# Substitutions in a nanobody designed against a stress-response A/B barrel protein

The starting design was a 119-residue nanobody (VHH), modelled with its CDR3 lying along a strand of a stress-response A/B barrel domain-containing protein from Actinomycetes. All structures were computed, and every outcome reflects a predicted interface score rather than a measurement.

Starting design: QVQLVESGGGLVQAGGTLKLSCAASGSILSGYTLAWYRQAPGKQRELVASITAKGTTDYADSVKGRFTISKDNAENTLYLRMNSLKPEDTAVYYCKATEDPYGHYIFYWGQGTQVTVSS

Target: MIHHLLFFWFRKDASQADVEEVLAGMRSFATIPAVKSLSISENRDFPETSAPFTHAAVLTFDDVVGRNTYLADDLHQAVRRKAMSVLGELRTISVDTGRAAESVARDESRAPDGFSS

The two are predicted to dock like this:
Amino acid sequence: MIHHLLFFWFRKDASQADVEEVLAGMRSFATIPAVKSLSISENRDFPETSAPFTHAAVLTFDDVVGRNTYLADDLHQAVRRKAMSVLGELRTISVDTGRAAESVARDESRAPDGFSS
Amino acid sequence: QVQLVESGGGLVQAGGTLKLSCAASGSILSGYTLAWYRQAPGKQRELVASITAKGTTDYADSVKGRFTISKDNAENTLYLRMNSLKPEDTAVYYCKATEDPYGHYIFYWGQGTQVTVSS
Repeated sequence: MIHHLLFFWFRKDASQADVEEVLAGMRSFATIPAVKSLSISENRDFPETSAPFTHAAVLTFDDVVGRNTYLADDLHQAVRRKAMSVLGELRTISVDTGRAAESVARDESRAPDGFSS
Repeated sequence: QVQLVESGGGLVQAGGTLKLSCAASGSILSGYTLAWYRQAPGKQRELVASITAKGTTDYADSVKGRFTISKDNAENTLYLRMNSLKPEDTAVYYCKATEDPYGHYIFYWGQGTQVTVSS
């Protein structure tokens, strides 16, 4: 089982409409068949712990293939493009609950700014 | 910690040329993905062009063939050369630098420079 964790906060000058558009877009990831579960929540202990992150999302997948299918999905890519213009910071951690941690090589095909899918 | 300052904006007639600069301080940009975004009044901020640490460039369809993104690692500066400008290019232009160690994206934004293209 893959748990894909996102931690983020929004640019201080982002409009409330932009913030709500990103959050609604991320909630729609639940419609992607590869996504087994999704939660998006505000950081309960902000700002005392885990600053500057105001939000967290947790997605689960059966395996790495499912997670990679989600990353390549057109809905995910469209929401991601909007999020890249609205977020102040994004940290992403994927864990496999049955495996030891692995080193991840840098992959510029996943660069945060771009138009390729 | 990274600070970005854009310059080179101004008023220009349609068909004209501008060159935007984004000077960085506080860190070296050579390992960052760099981008120009723009935002017109009442519109969403949109990606214009990007350049990865390895030098791979990408452009919005609306600017391909007219705009060129480049960087100078020795001067710690990002550029956008804008040719054949149109009134639709009128916006505040923002430079963005992304620190990406192992999938952790930290986004640094400049405060923007105004570009106004008159017909």

Numbering is sequential along each chain and follows no antibody scheme. Binder Gly103, Tyr105 and Phe107 formed backbone hydrogen bonds with target Thr92, Leu90 and Gly88, respectively, while the intervening His104 and Ile106 lay against target Glu89. In the binder framework, Tyr37 and Trp109 touched target Ser85, Gln44 hydrogen-bonded to target Glu21 and Lys82, and Arg45 paired with target Asp13. Residues from all three CDRs and the framework also met the target's C-terminal tail, between Glu108 and Phe115.

Each round was compared with the parent, the best design up to that point.

## Round 1: T98E, D100E, Y105W

Together, T98E, D100E and Y105W were predicted to be deleterious. Binder Thr98 and Tyr105 had both rested on target Pro112, whereas binder Asp100 had no stable partner. The variant could not be placed reliably, and no single substitution could be blamed.

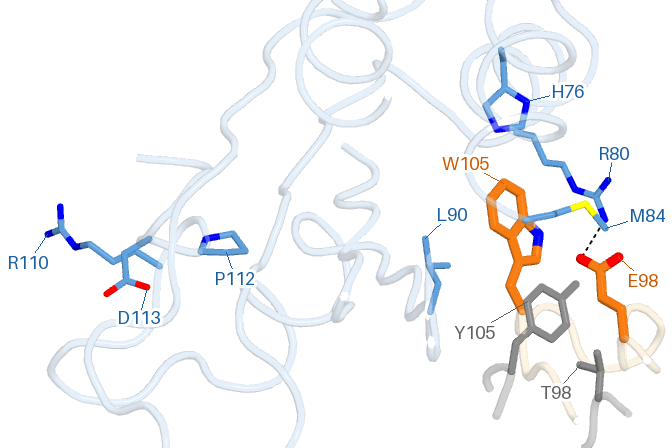
Y105W and T98E near target Leu90 and Pro112, with old side chains gray, new ones orange and target residues blue. Dashes in these pictures mark polar contacts in a single prediction; some don't hold up in repeat predictions, and the text doesn't count them.

## Round 2: Y59N, Y105L, I106N

The Y59N, Y105L and I106N variant was inferior by the score. Binder Tyr59 had only grazed target Phe115, but binder Tyr105 and Ile106 had packed along the target strand. Reduced packing there may explain why no dependable pose emerged.

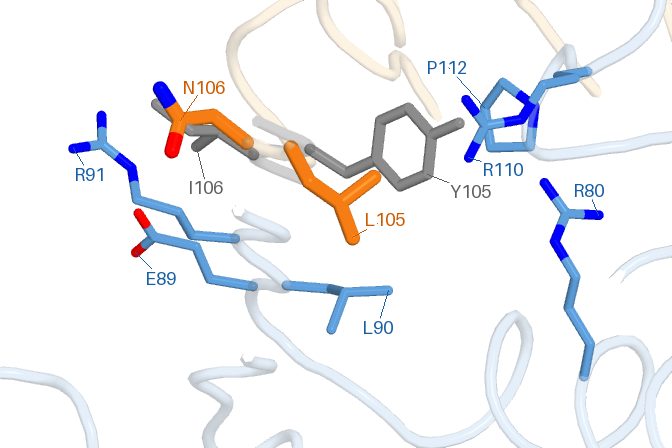
Y105L and I106N overlaid on the parent pose, near target Glu89 and Leu90.

## Round 3: S50N, D58L, Y105V

S50N, D58L and Y105V gave a predicted loss. The original residues had all contacted the target tail, at Asp113, Phe115 and Pro112, respectively. The new pose was uncertain, but leucine could not reproduce the aspartate side chain's hydrogen bond to the Phe115 backbone.

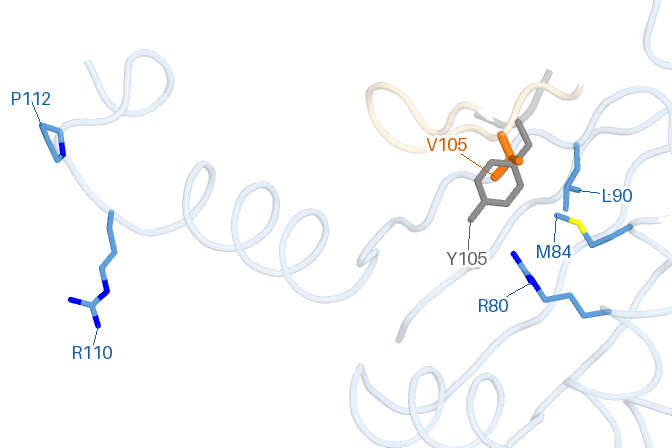
Y105V near target Leu90, Arg110 and Pro112.

## Round 4: A53P, P101S, Y105W

A53P, P101S and Y105W were predicted to be beneficial and were carried forward. Neither binder Pro53 nor Ser101 engaged the target steadily. Binder Trp105 kept the backbone bond to target Leu90 and the packing against Leu90 and Pro112, but lost tyrosine's hydrogen bond to target Arg110. The larger ring or altered loop flexibility may have helped, although the contacts did not establish either.

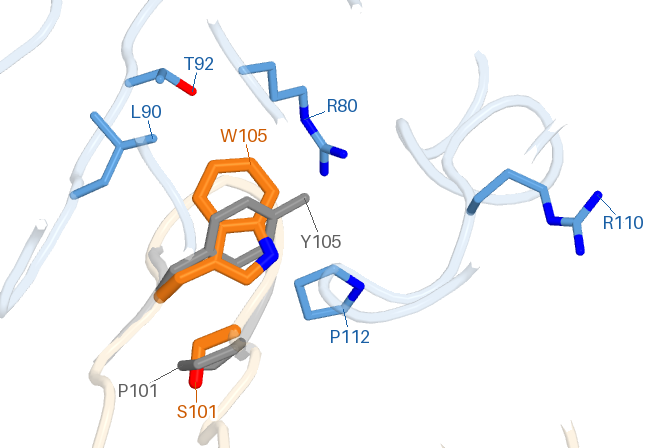
Y105W and P101S near target Leu90, Arg110 and Pro112.

## Round 5: S50G, T98V, W105Y

S50G, T98V and the reversion W105Y produced a large predicted loss. Binder Ser50 and Thr98 had both hydrogen-bonded to target Asp113. Removing their hydroxyls, along with the tryptophan ring, may have left the pose undefined.

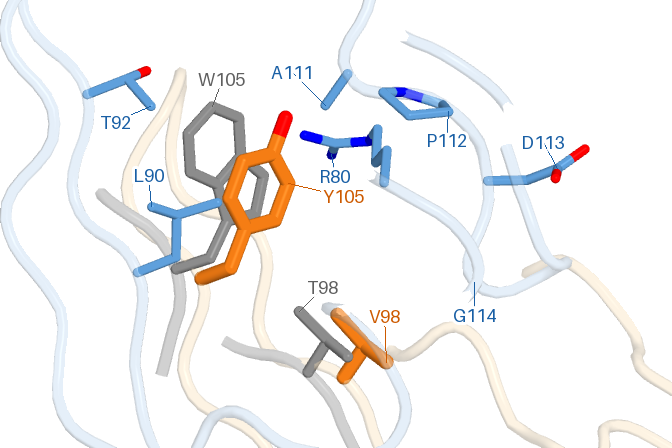
W105Y and T98V near target Leu90, Pro112 and Asp113.

## Round 6: K96Y, G103T, I106H

With K96Y, G103T and I106H, the design was far inferior by the score. Binder Lys96 had bonded to the target Met84 backbone and formed a salt bridge with target Asp113, which tyrosine could not replace. The other substitutions fell in the strand-pairing segment, and no reliable complex was obtained.

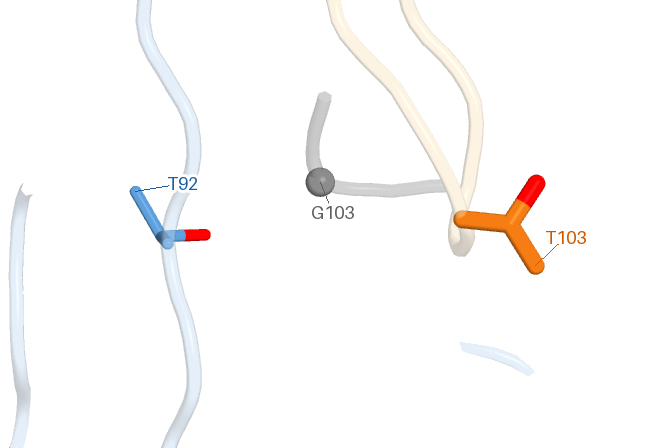
G103T overlaid on the parent pose, beside target Thr92.

## Round 7: Y59S, Y102D, F107P

Y59S, Y102D and F107P were predicted to be strongly deleterious. Binder Tyr59 and Tyr102 had brushed target Phe115 and packed against target Val104, respectively. Proline lacks an amide hydrogen and constrains the backbone, so it plausibly disrupted pairing with target Gly88, though the model was too uncertain to confirm this.

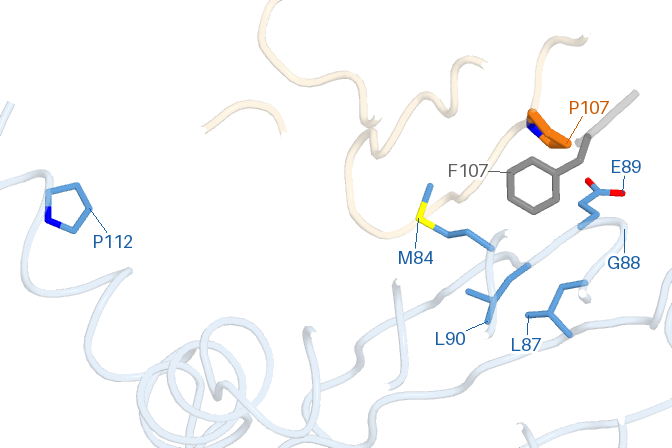
F107P near target Met84, Leu87 and Gly88.

## Round 8: T98H, F107L

A large predicted loss followed T98H and F107L. Binder Thr98 had contacted target Pro112 and Asp113, and binder Phe107 had covered target Met84 and Leu87. Without a trustworthy pose, the added bulk at one site and the lost ring at the other both remained possible causes.

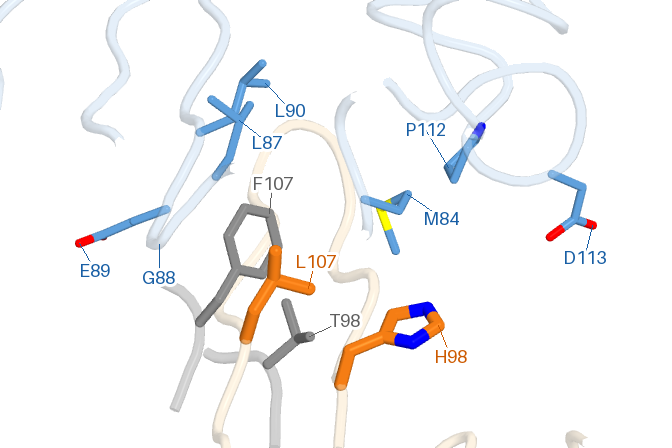
F107L and T98H near target Met84, Leu87 and Pro112.

## Round 9: Y102E

Y102E was predicted to be neutral and was not retained. Tyrosine's packing against target Val104 gave way to a glancing contact between glutamate and target Arg106, suggesting that the ring contributed little.

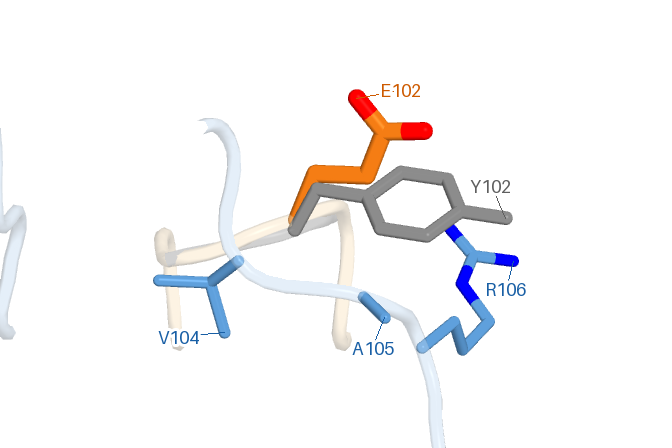
Y102E near target Val104 and Arg106.

## Round 10: Y59S, K96D, W105F

The combination of Y59S, K96D and W105F was markedly inferior by the score. It reversed the charge facing target Asp113 and shrank the ring on target Leu90, besides altering peripheral binder Tyr59. Repulsion was a plausible contributor, but the binder's placement was unresolved.

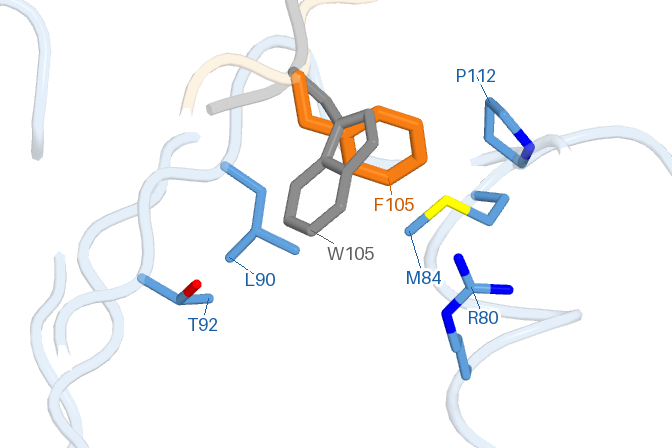
W105F overlaid on the parent pose, near target Leu90 and Pro112.

## Round 11: T33S, A35P, S50P

T33S, A35P and S50P caused a large predicted loss. The replaced residues had lain against target Pro112 or Asp113. No convincing pose remained, perhaps because two prolines strained the nanobody's own strands.

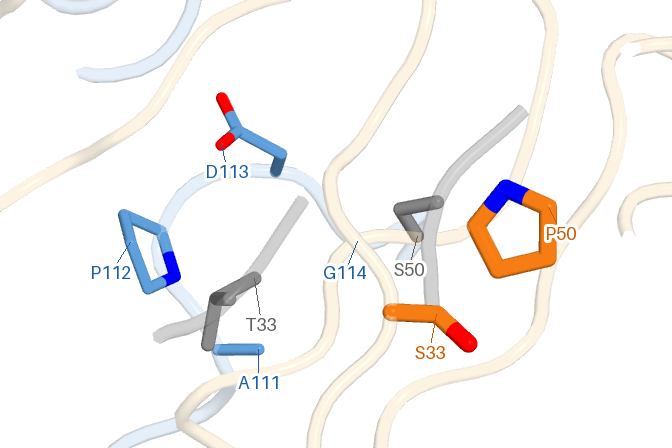
T33S and S50P overlaid on the parent pose, near target Pro112 and Asp113.

## Round 12: I106Y

I106Y alone was predicted to be strongly deleterious. Binder Ile106 had packed against target Glu89, and the variant could not be positioned with confidence. A compact, β-branched side chain may have suited this paired strand better than a long aromatic one.

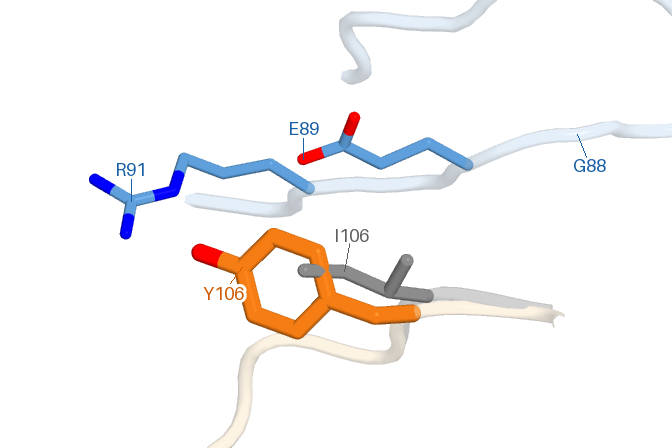
I106Y overlaid on the parent pose, near target Glu89 and Arg91.

## Round 13: T98K

T98K was about equal by the score, so the parent was kept. Whereas threonine had contacted target Pro112 and Asp113, lysine lay on target Met84, near the like-charged Arg80. As the pose shifted, binder Trp105 gained target Met84 and binder Phe107 left target Glu89. These changes may have cancelled out.

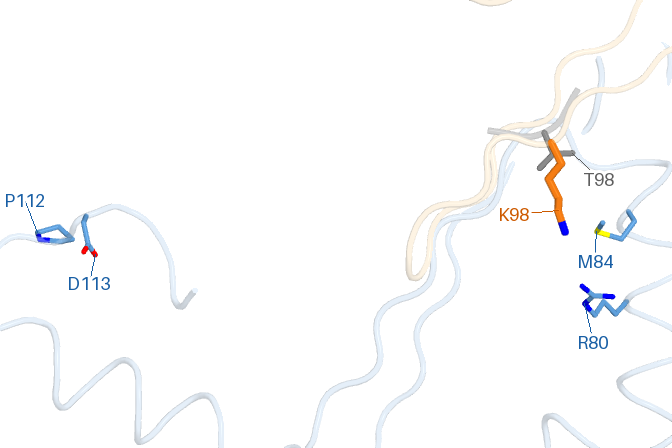
T98K near target Arg80, Met84 and Asp113.

## Round 14: D100E

D100E gave a predicted gain and was adopted. Neither side chain held a steady target contact in this comparison. Later models showed binder Glu100 in a salt bridge with target Arg80, so its extra reach was a possible explanation.

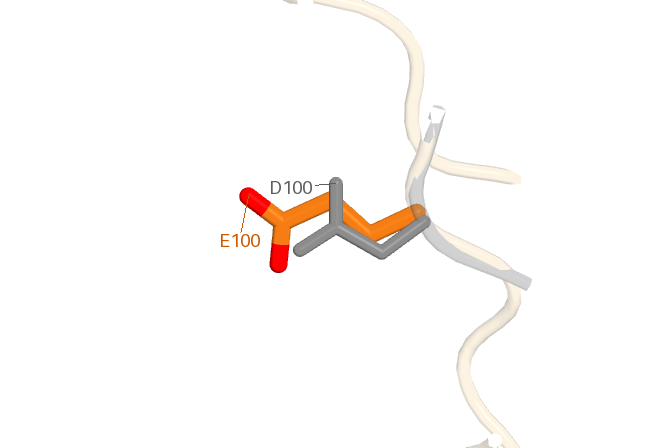
D100E, with no target residue close enough to be drawn.

## Round 15: Y102E, F107A

The Y102E and F107A variant was superior by the score and became the parent. Binder position 102 had no stable contact before or after. Binder Ala107 gave up phenylalanine's packing but kept the backbone bond to target Gly88. Binder Trp105 now reached target Met84 and Leu87, possibly using the vacated space, and binder Gln44 gained a hydrogen bond to target Lys82. Since Y102E had been neutral in an earlier parent, F107A was the likelier contributor.

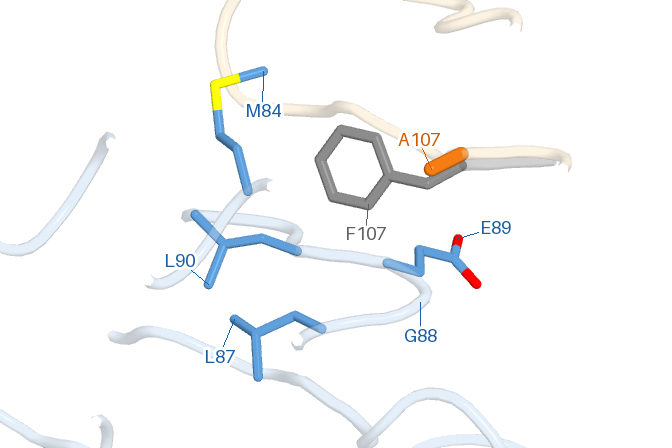
F107A near target Met84, Leu87 and Gly88.

## Round 16: E100Y, G103S, I106E

E100Y, G103S and I106E were predicted to be highly deleterious. They removed the salt bridge to target Arg80, replaced the glycine paired with target Thr92, and put an acid where isoleucine had met target Glu89. Any of these could have accounted for the ill-defined pose.

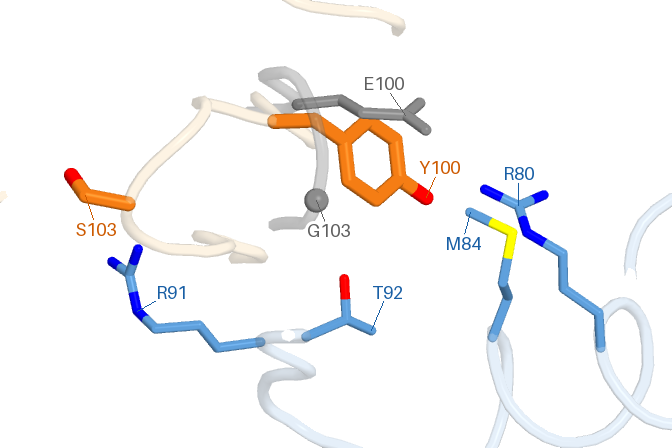
E100Y and G103S overlaid on the parent pose, near target Arg80 and Thr92.

## Round 17: G103S, H104L, I106V

G103S, H104L and I106V led to a large predicted loss. Binder His104 had hydrogen-bonded to target Glu89 and Arg91, which a leucine side chain cannot do. With two other strand positions changed and no reliable pose, its share was unknown.

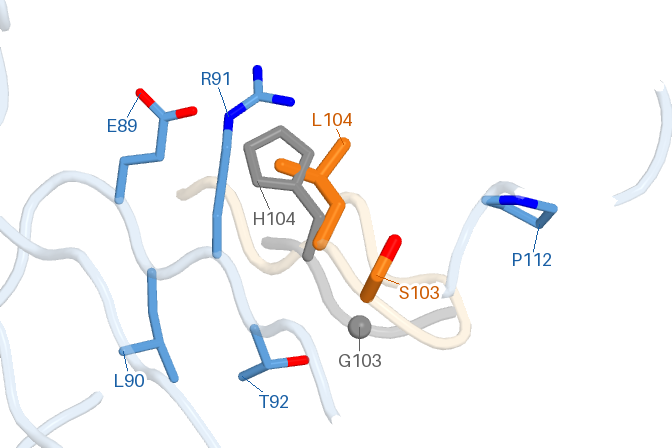
H104L and G103S near target Glu89, Arg91 and Thr92.

## Round 18: G103W, H104E, I106H

G103W, H104E and I106H left the design far inferior by the score. Tryptophan may have crowded the pairing with target Thr92, and glutamate may have repelled target Glu89, which also lost its isoleucine partner. The new contacts could not be determined.

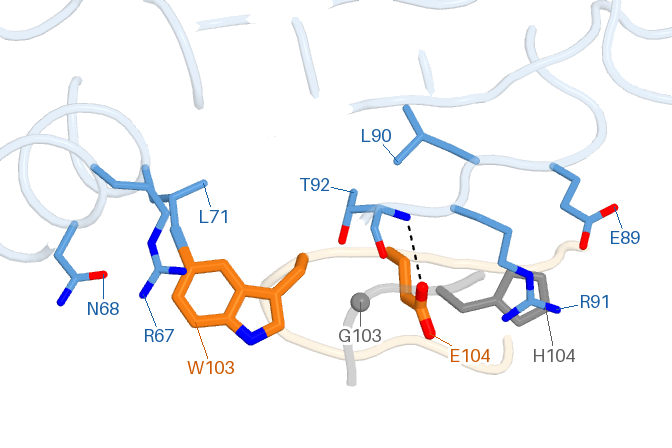
G103W and H104E near target Glu89, Arg91 and Thr92.

## Round 19: I28S, K54G, T98E

I28S, K54G and T98E were predicted to be beneficial and were retained. Binder positions 28 and 54 had no steady contacts before or after, and Glu98, like Thr98 in this parent, only skimmed target Met84. The pose shifted, and binder Gly103 lost a hydrogen bond to target Thr92 while keeping the backbone pairing. These contacts did not explain the gain. All the substitutions rejected in round 1 were now present, suggesting that their effect depended on the surrounding sequence.

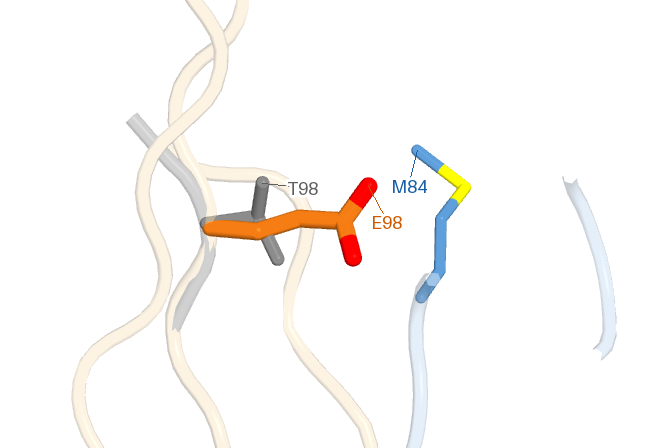
T98E beside target Met84.

## Final design: I28S, A53P, K54G, T98E, D100E, P101S, Y102E, Y105W, F107A

The round 19 variant was the best overall, far superior to the start by the score, with a confidently predicted interface.

Final design: QVQLVESGGGLVQAGGTLKLSCAASGSSLSGYTLAWYRQAPGKQRELVASITPGGTTDYADSVKGRFTISKDNAENTLYLRMNSLKPEDTAVYYCKAEEESEGHWIAYWGQGTQVTVSS

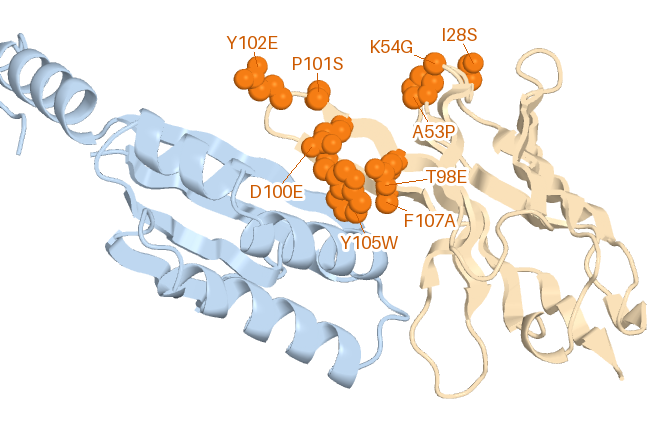
The final complex, with the target pale blue, the binder pale orange and side chains differing from the start as orange spheres.

## What the predictions favored

The predictions favored backbone pairing of binder positions 103, 105 and 107 with target Thr92, Leu90 and Gly88; the early tail contacts did not persist. The preferred arrangement had glycine at 103, a large aromatic at 105 covering target Met84, Leu87 and Leu90, and a small alanine at 107. Between them, hydrogen-bonding His104 and aliphatic Ile106 met target Glu89.

Around this core, binder Glu100 and Arg45 complemented the charges of target Arg80 and Asp13, and binder Lys96 bonded to the target Met84 backbone. Binder Gln44 supplied hydrogen bonds to the target helices, while aromatic binder Tyr37 and Trp109 covered target Ser85.

The predictions disfavored tyrosine at binder position 106, the only loss traced to a single substitution. Replacing binder Lys96, Gly103 or His104, or placing proline at 35, 50 or 107, also accompanied large predicted losses, although these changes were tested only in combination.